The target is the queuosine biosynthesis protein QueD from Sphingomonas.

Target sequence: MRVMVCGSFTATHSCVEGHPHQHEWHVTAWFDALARADARLHRAALDTLLARLDGTTLPADADWNEDIAKQIGLLCNCVKVRVWRQADRLGCEWRPPCSTASS

Starting nanobody (both chains are numbered sequentially, not by an antibody scheme): EVQLQESGGGLVQAGGSLRLSCAASGRTAWINSMGWFRQAPGKEREFVAEIRLISGETYYADSVKGRFTISRDNAKNTVYLQMNSLKPEDTAVYYCAARLVDDPDYRYWGQGTQVTVSS

In silico complex, binder last:
């Protein structure tokens, strides 16, 4: 079963050095879940992360849409993440790379 | 850059308790885990405890399990180590450390705080 959770956060980034900009990111995250209880745990994990990001300045070496989507996906163990900046009509999607290891 | 600042160390009698704090500041967005290591004189630095900041999962070295508790306050970017039933063998410099997601090694370290347990 695959479940979808969404949320948003507002943060500052400096994709062009010396020009900090605040944006709102809309985040959609997909998880593989076996039961409804798993979906609530995944929602809680995403909410925890987005609350940590909200109102902050993101690290300059990882503050582009691609980086943000990747970091969220890794921190929350997502199977897909979409980030979207409505004001700019720009976004991206991230998926974990294919694993060649059995463990 | 991430900065880590420990506090709460000191001198305590055997059987006593101490609470260590580690505050993270700077660009903390992508930290996966924070934890504690310790180093006694003449010994290698050893793992004590770790907490995953998003999930709250905790891990302990066998030598401290049942006596030490790691916890977090995400709003303050702070982790705590509650050390109970302290023994002279727990005497060491305690270091806070942080690991980024997708990094097998702890990348950021505090300066350390001395814990001394007297008989």
């Amino acid at each position: 079963m695959r479940v979808m959770v969404c949320g948003s956060f507002t943060a500052t980034h400096s994709c062009v050095e010396g020009h900090p900009h605040q944006h709102e990111w809309h985040v959609t995250a997909w998880f593989d879940a076996l039961a409804r209880a798993d979906a609530r745990l995944h929602r809680a994990a995403l909410d925890t992360l987005l609350a940590r990001l909200d109102g902050t300045t993101l690290p300059a070496d990882a503050d582009w849409n691609e980086d943000i989507a990747k970091q969220i996906g890794l921190l929350c163990n997502c199977v897909k993440v979409r980030v979207w900046r409505q004001a700019d009509r720009l976004g991206c999607e991230w998926r974990p790379p294919c694993s060649t290891a059995s463990s | 850059e991430v900065q880590l600042q420990e506090s709460g160390g000191g001198l305590v009698q055997a059987g006593g308790s101490l609470r260590l704090s580690c505050a993270a500041s700077g660009r903390t967005a992508w930290i996966n885990s924070m934890g504690w290591f310790r180093q006694a004189p003449g010994k290698e630095r050893e793992f004590v405890a770790e907490i995953r900041l998003i999930s709250g999962e905790t891990y302990y070295a066998d030598s401290v399990k049942g006596r030490f508790t790691i916890s977090r306050d995400n709003a303050k970017n702070t982790v705590y180590l509650q050390m109970n039933s302290l023994k002279p063998e727990d005497t060491a410099v305690y270091y806070c450390a942080a690991r980024l997601v997708d990094d097998p090694d702890y990348r950021y370290w505090g300066q350390g705080t001395q814990v001394t347990v007297s008989s």

All structures and binding changes described here are computed predictions, not laboratory measurements.

In the Ile31Pro mutant, the predicted bond with the target is far weaker than in the starting design, which serves as the initial baseline. The binder's Ile31, in CDR1, makes a backbone hydrogen bond to target Arg52, whereas the mutant cannot be placed on the target with any certainty. Proline lacks an amide hydrogen and restricts the backbone, so it plausibly disturbs the loop geometry behind that bond.

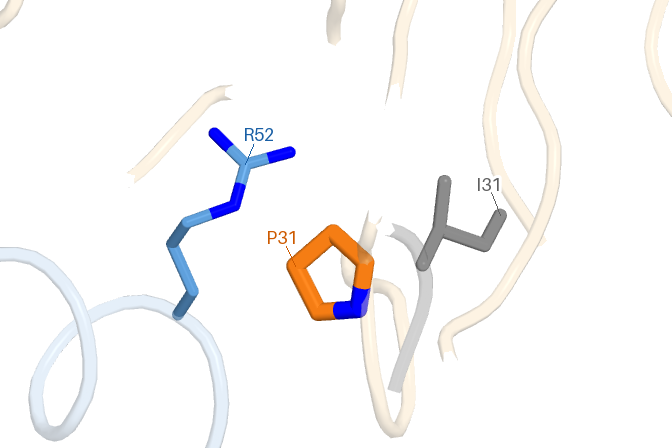
Ile31Pro beside target Arg52, with the old side chain in gray, the new one in orange and the target in blue. Only one of the repeated predictions is pictured each time, with dashes for its possible hydrogen bonds; the text follows the consensus of the predictions, so the two can differ.

In the model, Ala29Pro appears to compromise binding. Ala29, also in the binder's CDR1, hydrogen-bonds through its backbone to target Arg52 and rests against target Pro59. No reliable binding mode emerges with proline. Its ring may crowd this spot or bend a backbone that is itself part of the interface.

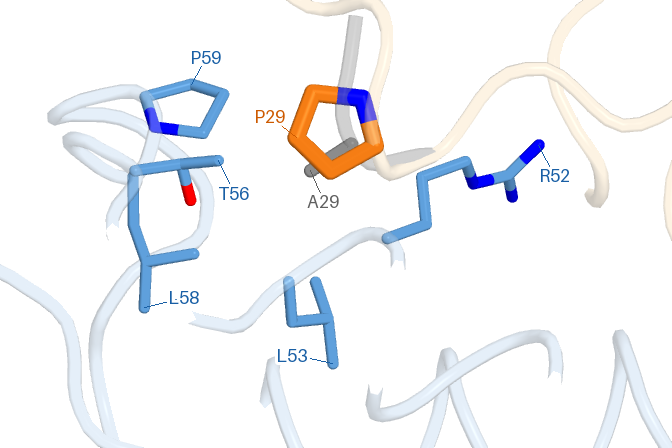
Ala29Pro with target Arg52, Leu53 and Pro59.

Leu53Tyr in the binder's CDR2 gives what is predicted to be a far poorer binder than the baseline. The original leucine only grazes target Thr48 and Arg52, yet with tyrosine the placement of the whole nanobody becomes uncertain. Such light contacts do not explain so large a loss. The leucine may help shape the binder's own loops in a way that a larger, flatter side chain cannot.

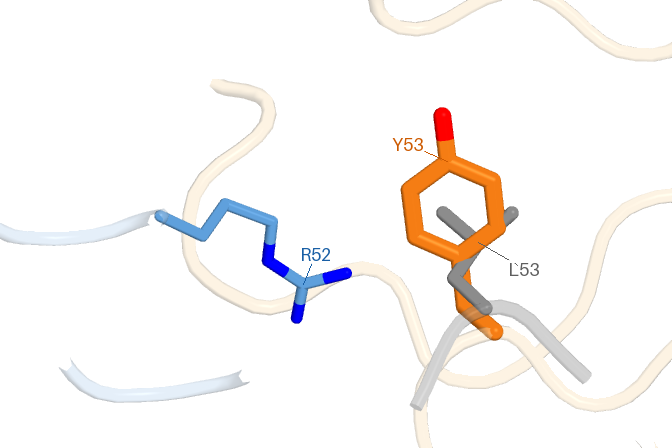
Leu53Tyr near target Arg52.

Against the target, Leu53Asn makes for a much worse binder in the prediction. Asparagine is close to leucine in size but polar, and the slight contact with target Thr48 and Arg52 again gives way to an unresolved complex. Excess bulk therefore cannot be the whole explanation at binder position 53. Leucine's combination of shape and nonpolar character seems to matter.

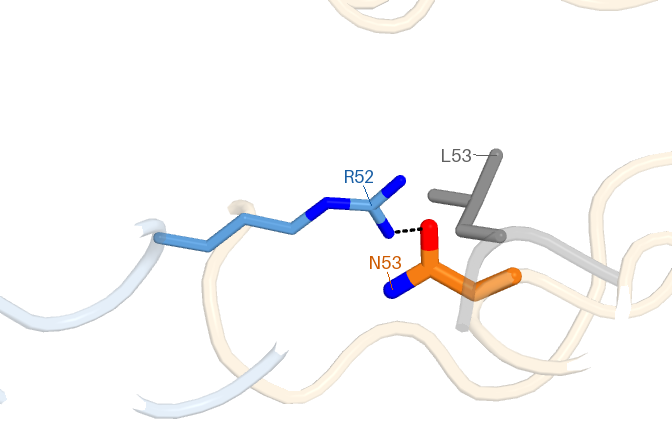
Leu53Asn near target Arg52.

In the Leu53Asp + Asp102Tyr mutant, the computed interaction is far weaker than in the baseline. The binder's Leu53 lightly touches target Thr48 and Arg52, and its Asp102, in CDR3, skims target Lys70 and Leu74. The double mutant has no dependable docked arrangement. An aspartate near target Arg52 might suggest a salt bridge, but no benefit is evident. The loss fits the other replacements of Leu53, although the effects of the two mutations cannot be separated.

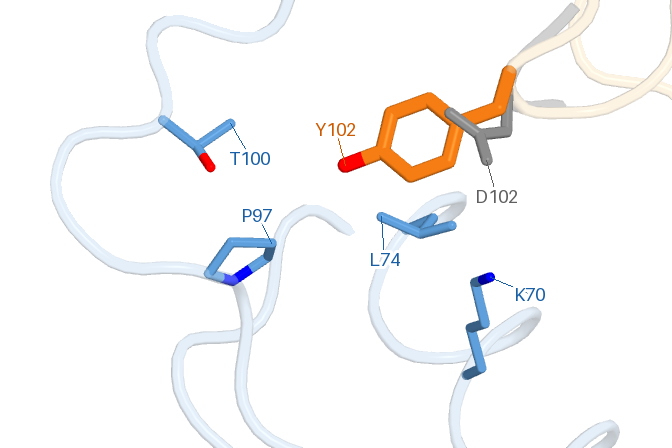
Asp102Tyr, one mutation of the pair, with target Lys70 and Leu74.

According to the prediction, Ala29Tyr appears to weaken binding. The binder's alanine lies against target Pro59 with its backbone bonded to target Arg52, and the tyrosine mutant settles into no clear position. Aromatic rings often stack well on proline, but that calls for room. With both proline and tyrosine disfavored, binder position 29 probably needs a small residue that lets the backbone approach the target.

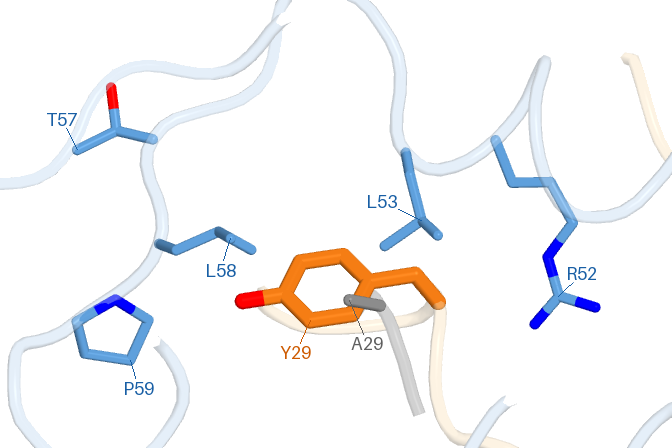
Ala29Tyr with target Arg52, Leu53 and Pro59.

With Pro104Leu in CDR3, the binder is predicted to be about on par with the baseline. Neither proline nor leucine keeps a consistent contact with the target, so the added hydrophobic surface apparently has no partner. The mutation is not kept, and the starting design remains the baseline.

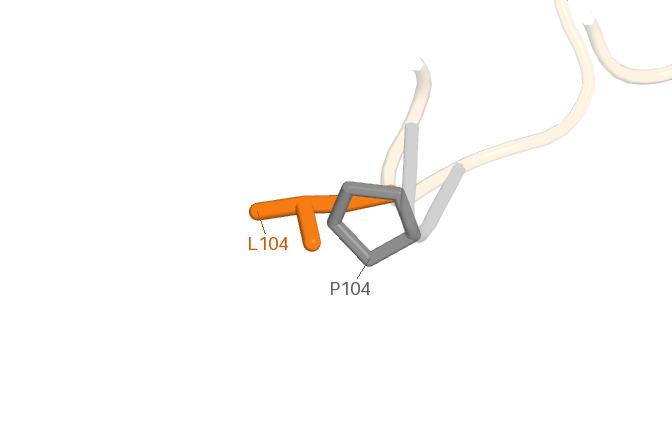
Pro104Leu, with no target residue close enough to be drawn.

Ile31Leu makes for a better modelled binder against the target. The binder's Leu31 keeps the backbone hydrogen bond to target Arg52, and the backbone of binder Thr28 now bonds to that arginine as well. Leucine is as hydrophobic as isoleucine but branches farther from the main chain. That may let CDR1 settle more closely around the arginine, where the rigid proline presumably could not. Ile31Leu is carried forward into a new baseline.

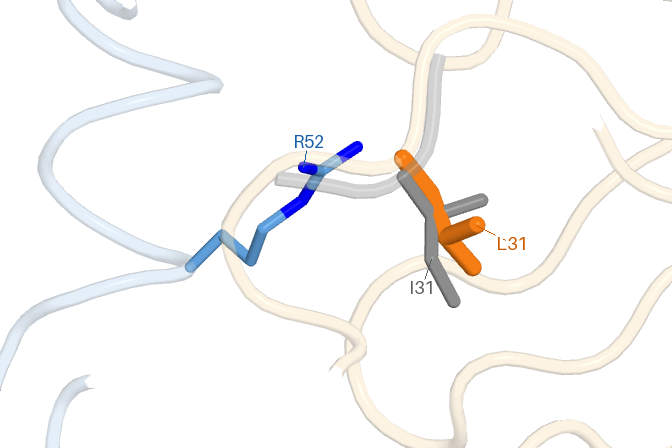
Ile31Leu beside target Arg52.

In the Val101Lys mutant, the bond with the target is expected to be far weaker than in the baseline. The binder's Val101, in CDR3, sits against target Leu74 and Leu75, a hydrophobic patch on a helix. With lysine, the model finds no convincing way to dock. A long, charged side chain is probably a poor substitute for a compact, nonpolar one on this surface.

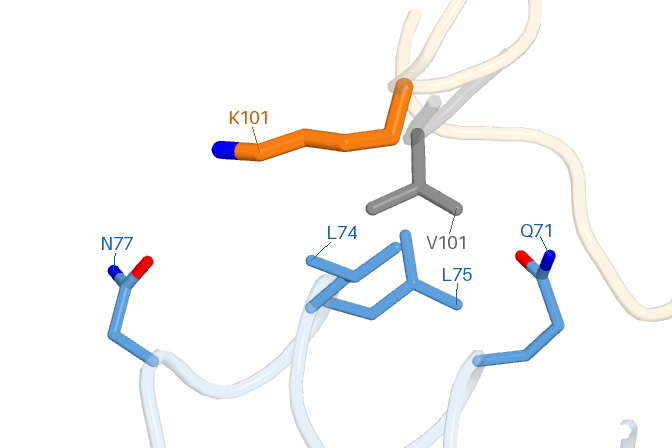
Val101Lys with target Gln71, Leu74, Leu75 and Asn77.

By the same calculation, Leu31Lys + Asn32Thr appears to compromise binding severely. In the baseline's CDR1, Leu31 bonds through its backbone to target Arg52 and Asn32 leans on target Leu75. The mutant's position on the target is unresolved. Lysine could bring positive charge too near the arginine, and the branched threonine could alter the loop or its fit against the leucine. Either mutation, or both, may be responsible.

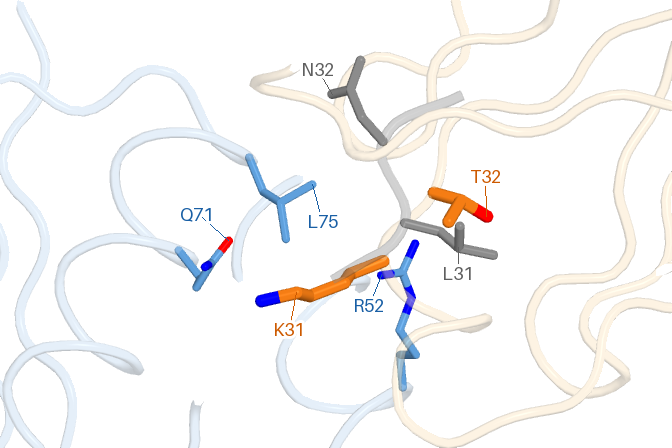
Leu31Lys + Asn32Thr laid onto the earlier design's pose, with target Arg52, Gln71 and Leu75.

Leu53Asn, now made in the baseline that carries Leu31, again yields a far poorer predicted binder. The binder's Leu53 still only brushes target Thr48 and Arg52, and asparagine still leaves the complex poorly defined. The improvement in CDR1 does not compensate, which strengthens the inference that this leucine has a structural role beyond its visible contacts.

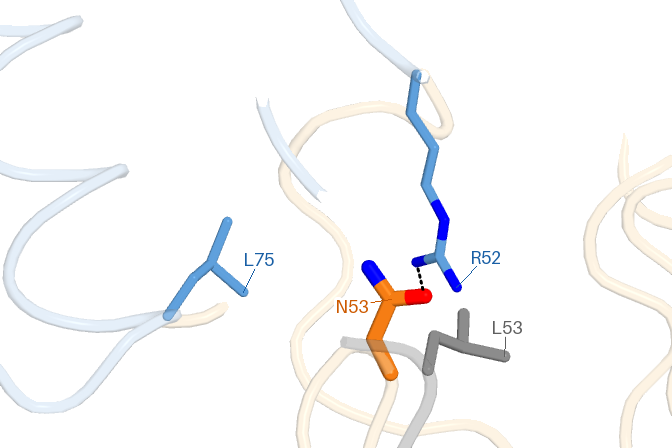
Leu53Asn with target Arg52 and Leu75.

Against the target, Ile54Trp + Val101Asp makes for a much worse computed binder. Both binder positions hold hydrophobic contacts: Ile54 in CDR2 with target Ala45, Leu49 and Leu75, and Val101 with target Leu74 and Leu75. No trustworthy complex is obtained once they are replaced. Tryptophan may be too large for the space between the helices, while aspartate puts a charge against leucines. The latter echoes Val101Lys, so this mutant does not establish whether Trp54 alone would be tolerated.

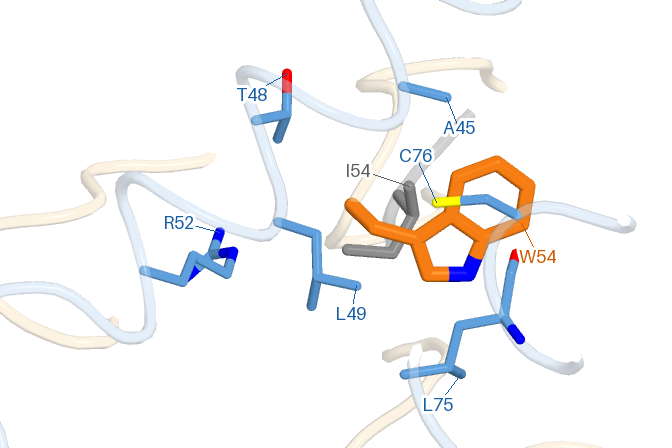
Ile54Trp, one mutation of the pair, with target Ala45, Leu49, Leu75 and Cys76.

In the Asp102Gly mutant, the predicted bond is about as strong as in the baseline. The binder's aspartate makes only glancing contact with target Gln71 and Leu74, and glycine makes none that persists. This side chain seems to contribute little here, in sharp contrast to its neighbor Val101. Asp102 is retained.

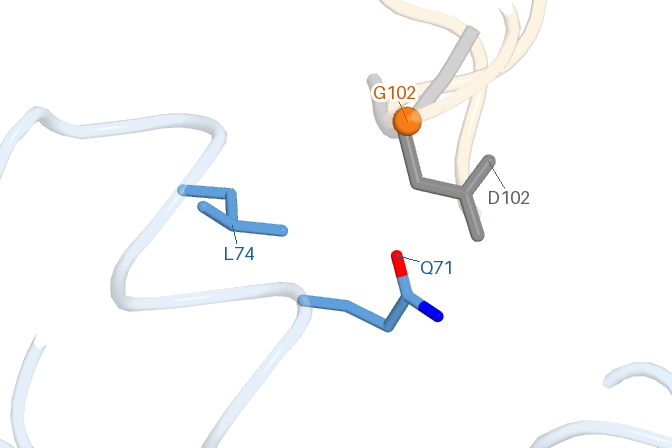
Asp102Gly with target Gln71 and Leu74.

In the model, Ser55Val appears to boost binding. The binder's Ser55, in CDR2, has no lasting contact with the target, whereas valine rests against target Cys76. The binder's own Arg52 also gains hydrogen bonds to the backbone of target Leu74 and Leu75 and to target Asn77. A small hydrophobic group suits the largely nonpolar cysteine, and this contact may hold CDR2 where its arginine can reach the end of the helix. Ser55Val joins Ile31Leu in the baseline.

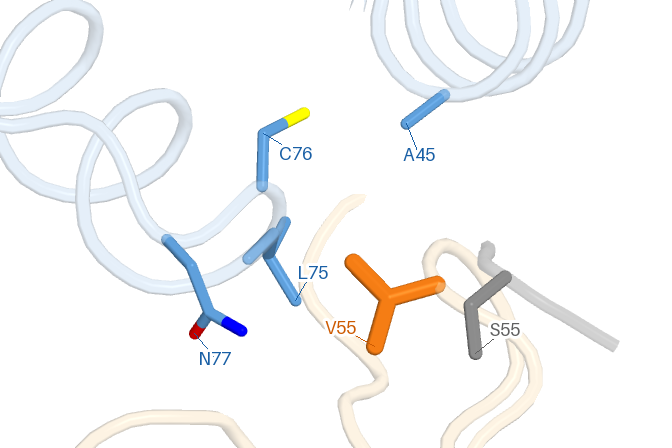
Ser55Val with target Ala45, Leu75, Cys76 and Asn77.

Arg27Gly + Tyr106Gln in the binder likely improves on the baseline, according to the prediction. Arg27 in CDR1 makes only marginal contact with target Pro59 and Ala60, and glycine gives that up. Position 106 in CDR3 has no stable target contact as either tyrosine or glutamine.

The new interactions arise elsewhere. Binder Glu57 hydrogen-bonds to target Asn77, and binder Val101 extends its contact to target Gln71. Binder Asp102 also comes close to target Asp61, a potentially unfavorable pairing of negative charges. A small shift in the loops or in the nanobody's seating could account for this, but neither mutation can be credited individually. Both are carried forward.

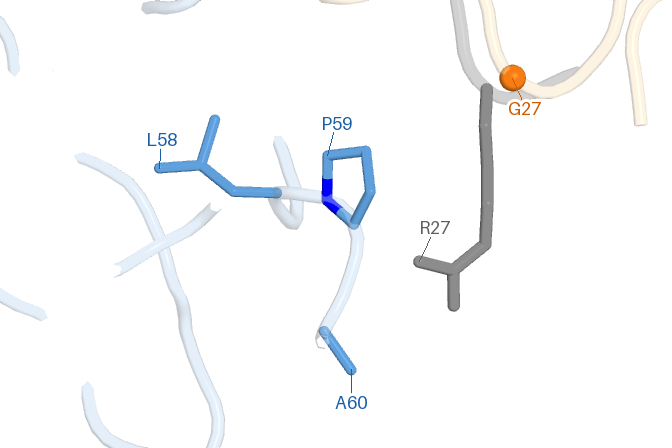
Arg27Gly, one mutation of the pair, with target Leu58, Pro59 and Ala60.

Against the target, Val101Tyr makes for a far worse predicted binder. The binder's valine nestles against target Gln71, Leu74 and Leu75, while tyrosine only grazes Gln71. The effects spread: binder Thr28 loses its backbone bond to target Arg52, and binder Ile54 loses contact with target Cys76. Binder Asp102 moves away from target Asp61, but any relief is evidently insufficient. The bulky ring probably unseats the nanobody. Together with the charged replacements, this suggests that position 101 needs to be both compact and nonpolar, and Val101 stays.

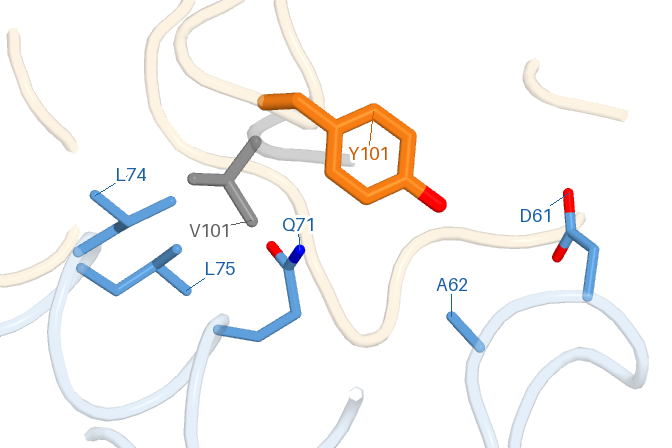
Val101Tyr with target Gln71, Leu74 and Leu75.

The best design overall carries Arg27Gly + Ile31Leu + Ser55Val + Tyr106Gln. It is predicted to bind far better than the starting nanobody, although confidence in its modelled interface is only moderate.

Final sequence: EVQLQESGGGLVQAGGSLRLSCAASGGTAWLNSMGWFRQAPGKEREFVAEIRLIVGETYYADSVKGRFTISRDNAKNTVYLQMNSLKPEDTAVYYCAARLVDDPDQRYWGQGTQVTVSS

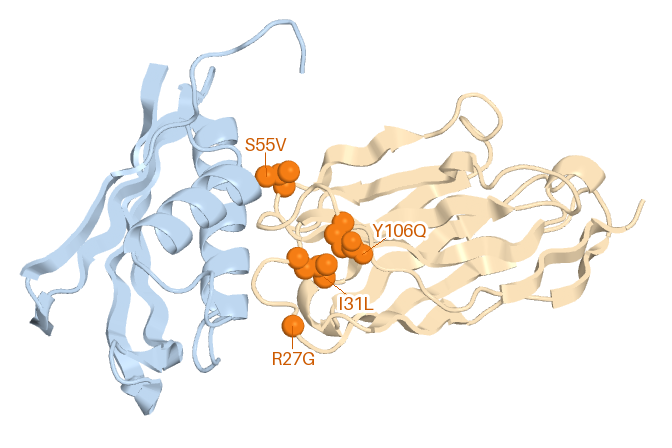
The whole final complex, with the target in pale blue, the binder in pale orange and the side chains that differ from the start as orange spheres.

The predictions favor a binder that covers the target's hydrophobic helical surface, especially around Leu75, and hydrogen-bonds to target Arg52 and Asn77. In CDR1, the backbones of binder Thr28, Ala29 and Leu31 engage target Arg52, with the small alanine preferred at 29 and leucine at 31. Binder Trp30 contacts target Leu53, Pro59, Ala62, Ile68, Gln71 and Leu75 and bonds to the Ala62 backbone. It looks like the central anchor, though no mutant tests it. Binder Asn32 adds contact with target Leu75.

In CDR2, the modelled interface favors aliphatic side chains: Leu53 despite its light contacts, Ile54 between the target's helices, and Val55 against target Cys76. Binder Arg52 and Glu57 supply hydrogen bonds around target Asn77. In CDR3, the compact Val101 suits target Gln71, Leu74 and Leu75. Binder positions 102 and 104 each tolerate a substitution, and the nearness of Asp102 to target Asp61 remains a possible liability.

The predictions argue against proline at binder positions 29 and 31, tyrosine at 29, aromatic or polar replacements for Leu53, and charge or aromatic bulk at 101. The favored single mutations are modest, hydrophobic ones that preserve the existing contacts and come with new hydrogen bonds nearby.